User: How does this starting minibinder sit on its target, the putative HTH-type transcriptional regulator YtcD from Streptomyces?

Target: MAHRRHDPNVCGVTAAIAVIEGKWKTTLLWLLESGPHRPAELRRKAPGLTEKVLTQALREMEADGLVDRRVYDVLPLKTEYALTAFGRELAEALSPLSDWGHRRLDRLAGPEAAVRTAS

Starting binder: MEEREKLVKELQEVKKELKKKFEEFKKKHGVSKNIERYFDIIFNRGDGGDYRELEYVIEDLMDELEENEEFYEETKPLLVKFQLILRKLQ

Co-folded model of the target and the binder:
């Protein structure tokens, strides 16, 4: 494949990044790993997340097959979101990347950061 | 098509009734900033066909109103009707 341009869907990493882009989707995946949440619970655990932004993020995650929207058959109606099996696979796939990221943050705050500030 | 228009019309009637109850309660007792914000969203958000945000706002509003038993009991039948109409419009 010597000539291929402007087709990000060929790379699996690029495709995965596309479904988690934005400020809140990785946070929502992490929160939902612990179990189903109502929208208000998600907003309470993610300060700064507005109703509008949450609604759009969840709609996009639902369209990407990462979450299921559950509406209970009781009155008044109550809604919960939960990870699908596919969403849980993505959350698990992100765990080693999160570990790498934390190690990078440690390097910025640890000896490397101390050397840069001490000089 | 005509059924969707009927549902939108019913929604507007529910909004009008809710507004009457809200203004009466606000005048008599006052309301918190959060409750006022939720009702403002409900009353002023257009009917552009995306009602999912309104569904979440109504759920949050009802949770907060449960702490004020009198106002909750006055508004609950209308808020439930609002929820059911929104489900049909989705």
């Amino acid at each position: 494949m010597a000539h291929r341009r402007h087709d990000p869907n060929v790379c699996g990493v690029t495709a995965a990044i596309a479904v988690i882009e934005g400020k809140w989707k990785t946070t929502l995946l992490w929160l939902l790993e612990s179990g189903p949440h109502r929208p208000a619970e998600l907003r309470r655990k993610a300060p700064g997340l507005t109703e509008k932004v949450l609604t759009q993020a969840l709609r996009e995650m639902e369209a990407d097959g990462l979450v299921d929207r559950r509406v209970y058959d009781v009155l008044p109606l109550k809604t919960e979101y939960a990870l699908t099996a596919f969403g849980r696979e993505l959350a698990e796939a992100l765990s080693p990347l999160s570990d790498w990221g934390h190690r990078r943050l440690d390097r910025l705050a640890g000896p490397e950061a101390a050397v840069r500030t001490a000089s | 098509m005509e059924e969707r228009e009927k549902l939108v019309k019913e929604l507007q009637e529910v909004k009008k009734e809710l507004k009457k109850k809200f203004e009466e309660f606000k005048k008599k007792h006052g309301v918190s900033k959060n409750i006022e914000r939720y009702f403002d969203i409900i009353f002023n958000r257009g009917d552009g066909g995306d009602y999912r945000e309104l569904e979440y706002v109504i759920e949050d509003l009802m949770d907060e109103l449960e702490e004020n038993e009198e106002f909750y009991e006055e508004t609950k039948p209308l808020l439930v009707k609002f929820q059911l109409i929104l489900r049909k419009l989705q």

Advisor: All structures and binding outcomes here are computed, with nothing measured at the bench. The binder's third helix lies across the target, setting Tyr56 against target Pro39, Thr55 and Tyr81. Around it, acidic side chains pair with the target's Arg38, Arg43, Arg59 and Arg69. The fourth helix rests on the target loop from Leu75 to Leu77. This design is the current lead.

User: What happens if the binder changes Asp50 to Phe, Arg52 to Gln and Glu59 to Gln?

Advisor: Asp50 forms a salt bridge with target Arg59, and Arg52 with target Glu62. Glu59 pairs with target Arg38 and hydrogen-bonds to Thr79. Predicted affinity falls sharply, and the variant has no reliable placement. Neutralizing these charges probably removes pairings that orient the binder.

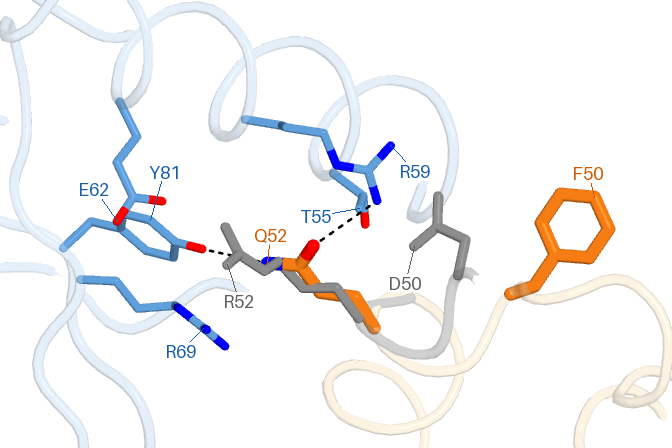
Binder Arg52 to Gln and Asp50 to Phe, with old side chains gray, new ones orange, and target residues including Arg59 and Glu62 blue. Throughout, dashed lines are the polar contacts of just the one model drawn; the text goes by what most predictions agree on, which may be fewer bonds.

User: What about Asp63 to Phe with Lys76 to His?

Advisor: Asp63 pairs with target Arg38, while Lys76 only grazes target Pro76. The calculation strongly disfavors this variant and leaves its position uncertain. Phenylalanine cannot balance arginine's charge, a plausible cause, though the histidine may contribute.

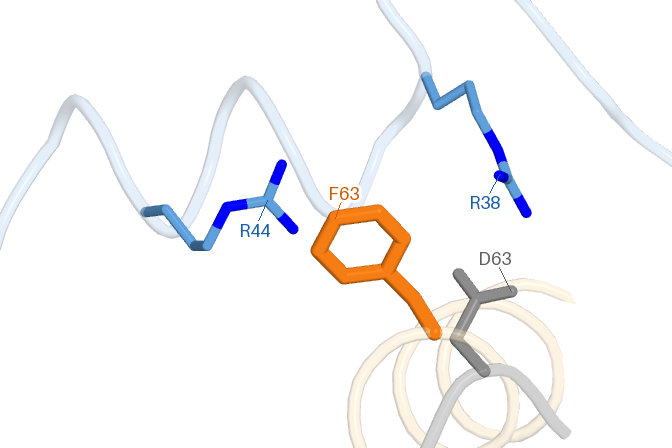
Binder Asp63 to Phe, with target Arg38 and Arg44.

User: Suppose Asp50 to Phe comes with Arg52 to Lys?

Advisor: Asp50 holds target Arg59. Arg52, besides pairing with target Glu62, lies against Thr55, Arg59 and Arg69. Predicted affinity is much lower, with no dependable pose. Lysine keeps the positive charge, so the cause may be the missing aspartate, the loss of arginine's broad hydrogen-bonding tip, or both.

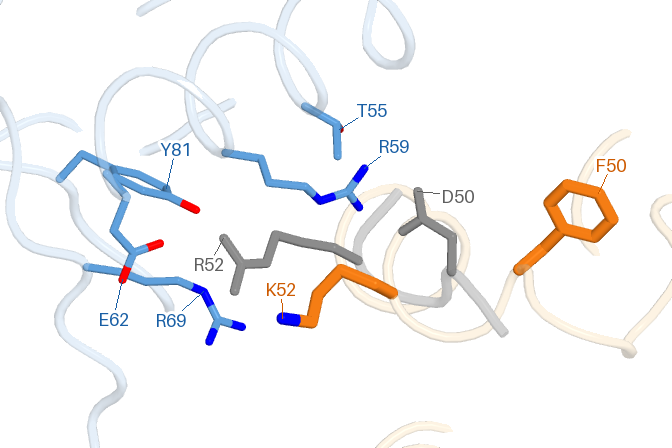
Binder Arg52 to Lys and Asp50 to Phe, with target Thr55, Arg59 and Glu62.

User: And Glu55 to Asn with Tyr72 to Arg?

Advisor: Glu55 makes a salt bridge to target Arg69, and Tyr72 brushes target Pro76. The predicted effect is negative, and the pose is uncertain. Removing an acid and adding a base probably suits this arginine-rich surface poorly.

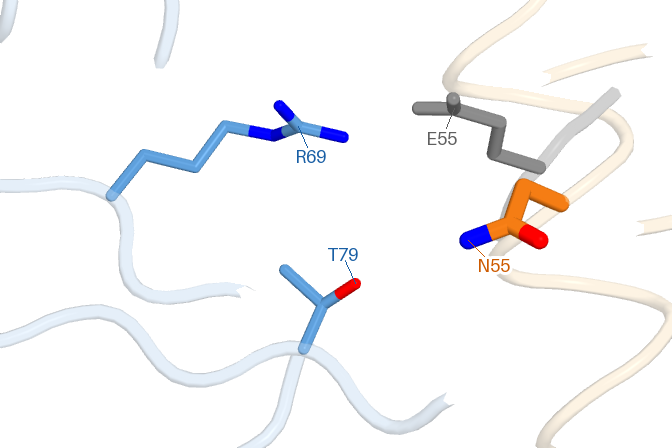
Binder Glu55 to Asn, with target Arg69 and Thr79.

User: How do Tyr56 to Phe and Asp60 to Glu fare?

Advisor: Tyr56 packs against target Pro39 and Thr55 and hydrogen-bonds to Tyr81. Asp60 touches target Ala40 and pairs with Arg43, near the like-charged Glu51. The pair is predicted to strengthen binding and becomes the current lead. Phe56 gives up the hydrogen bond but also reaches target Leu54 and Leu58, while Glu60 keeps the salt bridge and packs along Arg43. A ring without a hydroxyl may suit that hydrophobic patch, and the longer acid may reach its partner more easily, but their shares cannot be separated.

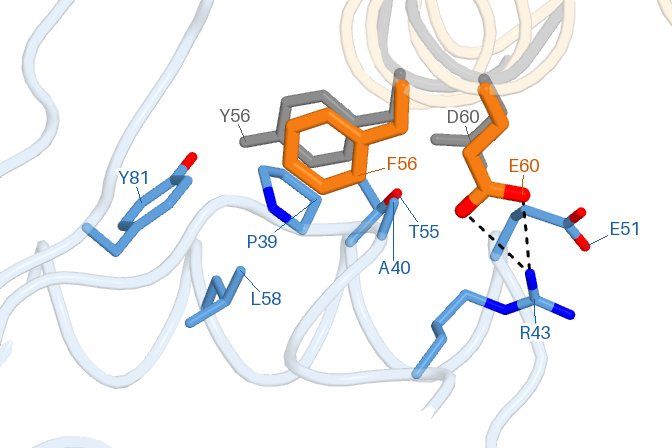
Binder Tyr56 to Phe and Asp60 to Glu, with target Pro39, Arg43, Leu58 and Tyr81.

User: What follows from Glu59 to Trp, Met62 to Trp and Gln83 to Thr?

Advisor: Glu59 engages target Arg38, Lys78 and Thr79. Met62 rests on target Pro76, and Gln83 hydrogen-bonds to the backbone of target Leu77. Predicted affinity drops steeply, and no trustworthy pose emerges. The large rings may crowd the loop, while threonine is probably too short for glutamine's hydrogen bond.

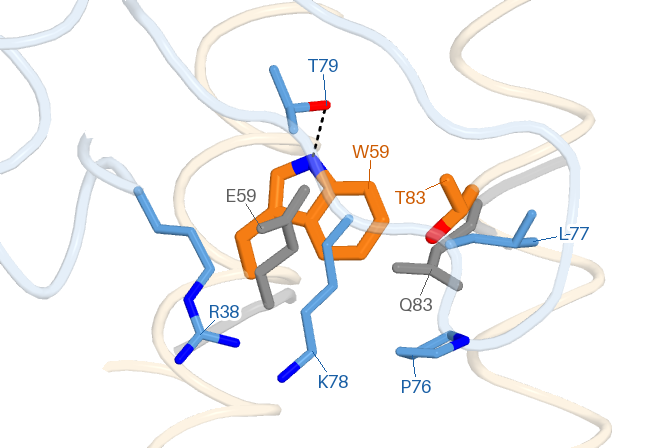
Binder Glu59 to Trp and Gln83 to Thr, with target Arg38, Leu77 and Thr79.

User: What do Met1 to Ser and Tyr38 to Phe do?

Advisor: Met1 has no lasting target contact, and Tyr38 only skims target Arg43 and Glu51. Predicted affinity rises, making this the current lead. Ser1 stays clear of the target, Phe38 just brushes Glu51, and binder Glu60 loses packing against target Arg43. These contacts do not explain the gain.

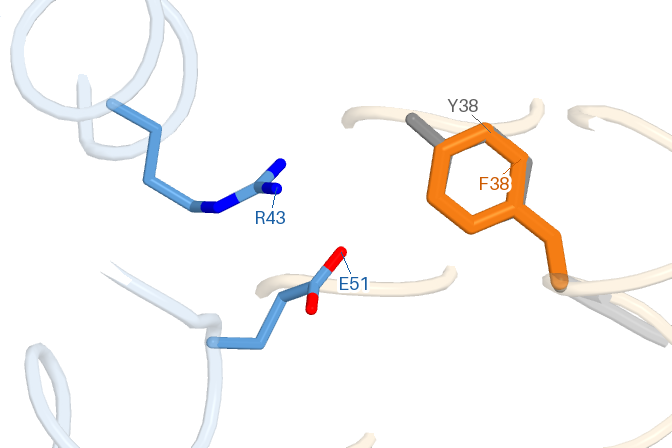
Binder Tyr38 to Phe, with target Arg43 and Glu51.

User: How about Phe39 to Val, Ile41 to Met and Arg87 to Leu?

Advisor: Phe39 and Ile41 make no persistent target contact, while Arg87 lies on target Leu77. The calculation favors this variant, which becomes the current lead. Val39 stays off the interface, Met41 and Glu60 now pack on target Glu51, and Leu87 keeps the Leu77 contact. Methionine's reach may help, as may a nonpolar partner for the target's leucine, but neither is tested alone.

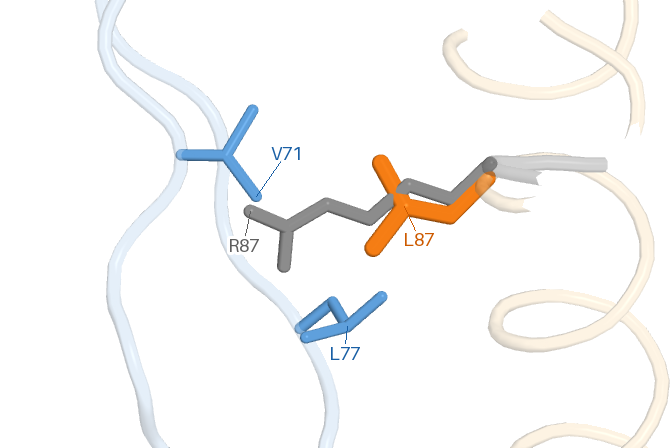
Binder Arg87 to Leu, with target Val71 and Leu77.

User: What if Asp50 to Glu is paired with Glu60 to Ala?

Advisor: Asp50 pairs with target Arg59. Glu60 pairs with target Arg43 and also packs on Ala40 and Glu51. Predicted affinity is lower than the current lead's. Glu50 hardly meets Arg59, and Ala60 has no steady contact. Both salt bridges disappear, suggesting that geometry matters as well as charge, since position 50 is still acidic.

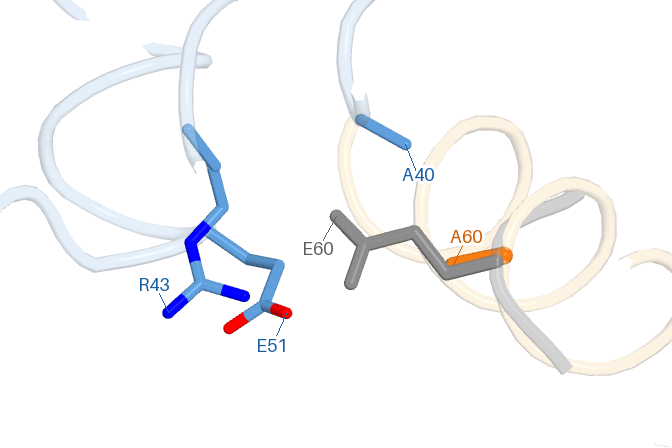
Binder Glu60 to Ala, with target Ala40, Arg43 and Glu51.

User: And Glu60 to Asn, Met62 to Val and Val80 to Ile?

Advisor: Glu60 bridges to target Arg43, Met62 touches target Pro76, and Val80 covers target Leu75 and Pro76. Together the changes are predicted to weaken binding. Val62 and Ile80 keep those loop contacts, while Asn60 hydrogen-bonds to target Glu51 and leaves Arg43. The lost charge pair is the likeliest cause.

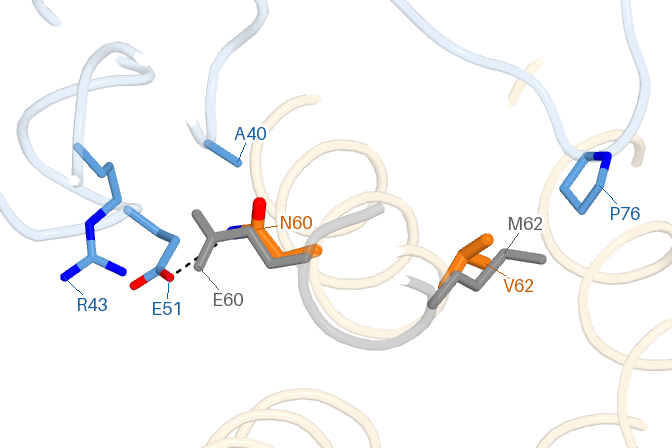
Binder Glu60 to Asn and Met62 to Val, with target Arg43, Glu51 and Pro76.

User: What about Phe56 to Tyr with Glu60 to Asn?

Advisor: Phe56 sits among target Pro39, Leu54, Thr55, Leu58 and Tyr81, and Glu60 pairs with target Arg43. Predicted affinity falls. Tyr56 regains its hydrogen bond to Tyr81 but loses Leu54, and Asn60 only grazes target Ala40 and Glu51. The restored bond apparently cannot make up for these losses, though tyrosine's own effect is unresolved.

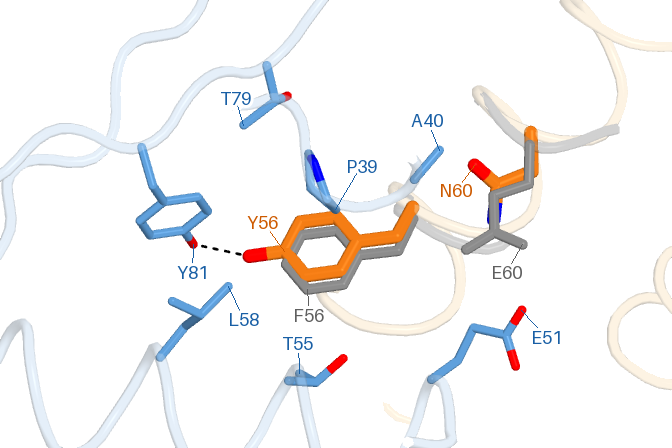
Binder Phe56 to Tyr and Glu60 to Asn, with target Ala40, Glu51, Leu58 and Tyr81.

User: How does the binder respond to Arg37 to Val, Glu53 to Val and Val80 to Ala?

Advisor: Arg37 forms a salt bridge with target Glu51. Glu53 lies along target Glu51, Lys52 and Thr55, and Val80 on target Leu75 and Pro76. The predicted effect is strongly negative. Val37 loses contact, Val53 keeps only Thr55, and Ala80 scarcely reaches Leu75. The shorter side chains probably leave gaps at both ends of the interface.

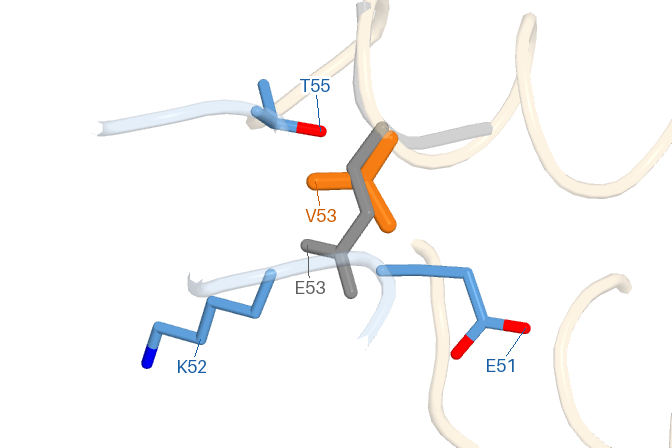
Binder Glu53 to Val, with target Glu51, Lys52 and Thr55.

User: What happens with Arg52 to Tyr and Glu60 to Tyr?

Advisor: Arg52 pairs with target Glu62 and, in the current lead, hydrogen-bonds to target Tyr81. Glu60 pairs with target Arg43. Predicted affinity is far lower. Tyr52 hydrogen-bonds to Glu62 and Tyr81, and Tyr60 packs on target Pro39, Arg43 and Glu51, but both salt bridges are gone. Binder Met41 and Glu53 also lose contact with Glu51. The rings seem to replace the charges poorly and may displace their neighbors.

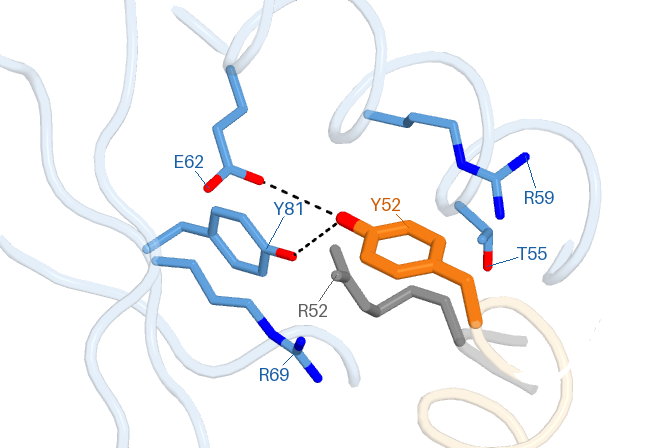
Binder Arg52 to Tyr, with target Thr55, Arg59, Glu62 and Tyr81.

User: And Asp50 to Tyr, Glu59 to Leu and Lys76 to Trp?

Advisor: Asp50 pairs with target Arg59, Glu59 engages target Arg38 and Thr79, and Lys76 now rests on target Pro76. This variant is heavily disfavored by the calculation, which cannot place it reliably. Leucine can neither pair with arginine nor accept hydrogen bonds from Thr79, a likely cost alongside the lost aspartate.

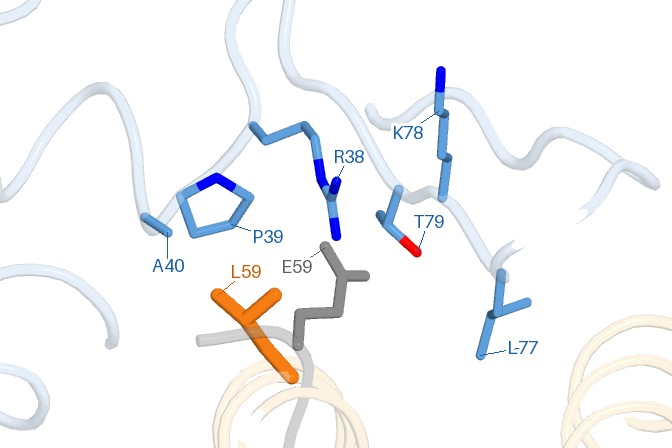
Binder Glu59 to Leu, with target Arg38, Lys78 and Thr79.

User: What of Glu59 to Lys, Lys76 to Asp and Gln83 to Ile?

Advisor: Glu59 sits between target Arg38 and Lys78, Lys76 touches target Pro76, and Gln83 bonds to the backbone of target Leu77. The changes are predicted to weaken binding greatly, and the pose is unresolved. Lys59 would probably be repelled by those basic neighbors, and isoleucine's side chain cannot hydrogen-bond.

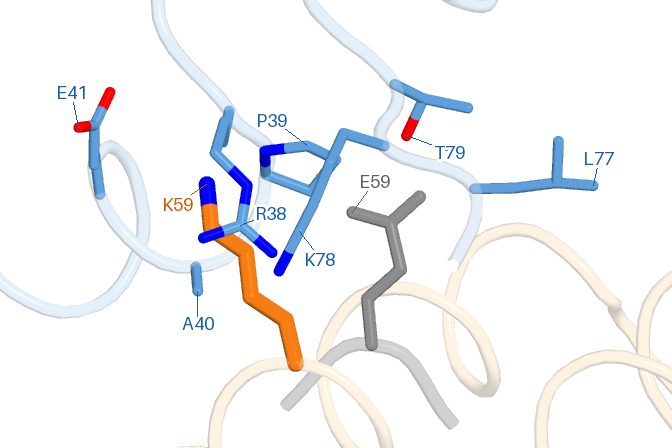
Binder Glu59 to Lys, with the variant laid onto the earlier design's pose near target Arg38, Lys78 and Thr79.

User: How do Glu55 to Leu and Leu84 to Trp compare with the current lead?

Advisor: Glu55 pairs with target Arg69, and Leu84 packs on target Leu77. Predicted affinity falls a long way. Leu55 hardly touches Arg69, although binder Gln90 gains a hydrogen bond to it. Trp84 only skims target Asp73, Leu75 and Leu77, and binder Lys76 leaves target Pro76. The lost salt bridge and a ring too bulky to nestle against the loop may both contribute.

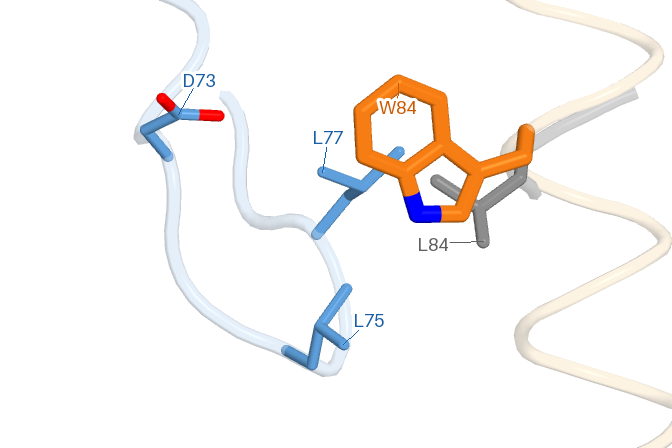
Binder Leu84 to Trp, with target Asp73, Leu75 and Leu77.

User: What about Glu59 to Phe with Lys76 to Tyr?

Advisor: Glu59 pairs with target Arg38 and hydrogen-bonds to Thr79, including its backbone, while Lys76 lies on target Pro76. The predicted effect is large and negative. Tyr76 keeps the proline contact. Phe59 packs on target Arg38 and Lys78 without the polar bonds, and binder Asp63 also loses its bridge to Arg38. Binder Glu55 gains a hydrogen bond to target Thr79, but that seems too little to compensate.

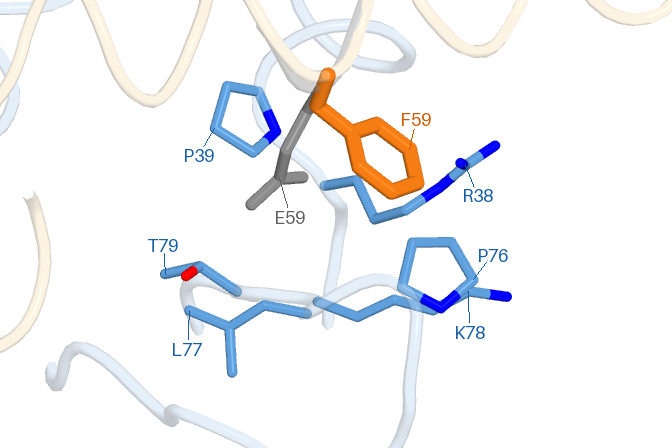
Binder Glu59 to Phe, with target Arg38, Lys78 and Thr79.

User: And Arg52 to Gln with Glu59 to Arg?

Advisor: Arg52 engages target Glu62 and Tyr81, and Glu59 holds target Arg38 and Thr79. Predicted affinity is much lower, with no credible placement. Glutamine gives up a charge pair, and the new arginine would face the target's Arg38 and Lys78, probably turning attraction into repulsion.

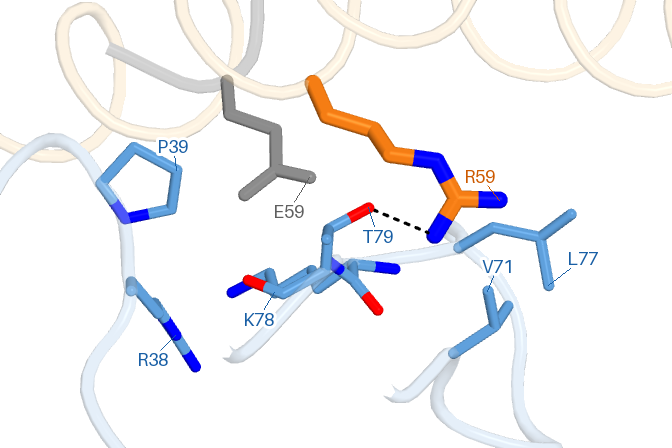
Binder Glu59 to Arg, with target Arg38, Lys78 and Thr79.

User: Which design comes out best, and what does this target want?

Advisor: The best carries Met1 to Ser, Tyr38 to Phe, Phe39 to Val, Ile41 to Met, Tyr56 to Phe, Asp60 to Glu and Arg87 to Leu. Its predicted affinity is far higher than the starting design's, and its interface is modelled with confidence.

Final binder: SEEREKLVKELQEVKKELKKKFEEFKKKHGVSKNIERFVDMIFNRGDGGDYRELEFVIEELMDELEENEEFYEETKPLLVKFQLILLKLQ

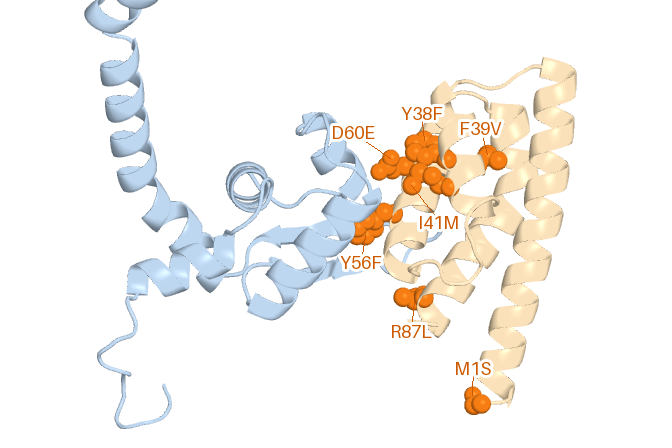
The whole final complex, with the target pale blue, the binder pale orange, and side chains that differ from the start as orange spheres.

The predictions favor a hydrophobic center ringed by matched charges, although every variant combines changes, so individual roles are inferred. Binder Phe56 fills the patch around target Pro39, Leu54, Leu58 and Tyr81. Binder Asp50, Glu55 and Glu60 meet target Arg59, Arg69 and Arg43, respectively, while Glu59 and Asp63 share target Arg38. Binder Arg37 and Arg52 answer target Glu51 and Glu62, with Met41 and Glu53 also packing on Glu51.

Along the target's Leu75 to Leu77 loop, the predictions favor moderately sized nonpolar side chains at binder positions 62, 80, 84 and 87, with Gln83 bonding to the target backbone. They disfavor crowding that loop with tryptophan, shortening side chains that reach the target, and trading salt bridges for neutral groups. Above all, they favor keeping binder Glu59, since every variant replacing it has far lower predicted affinity.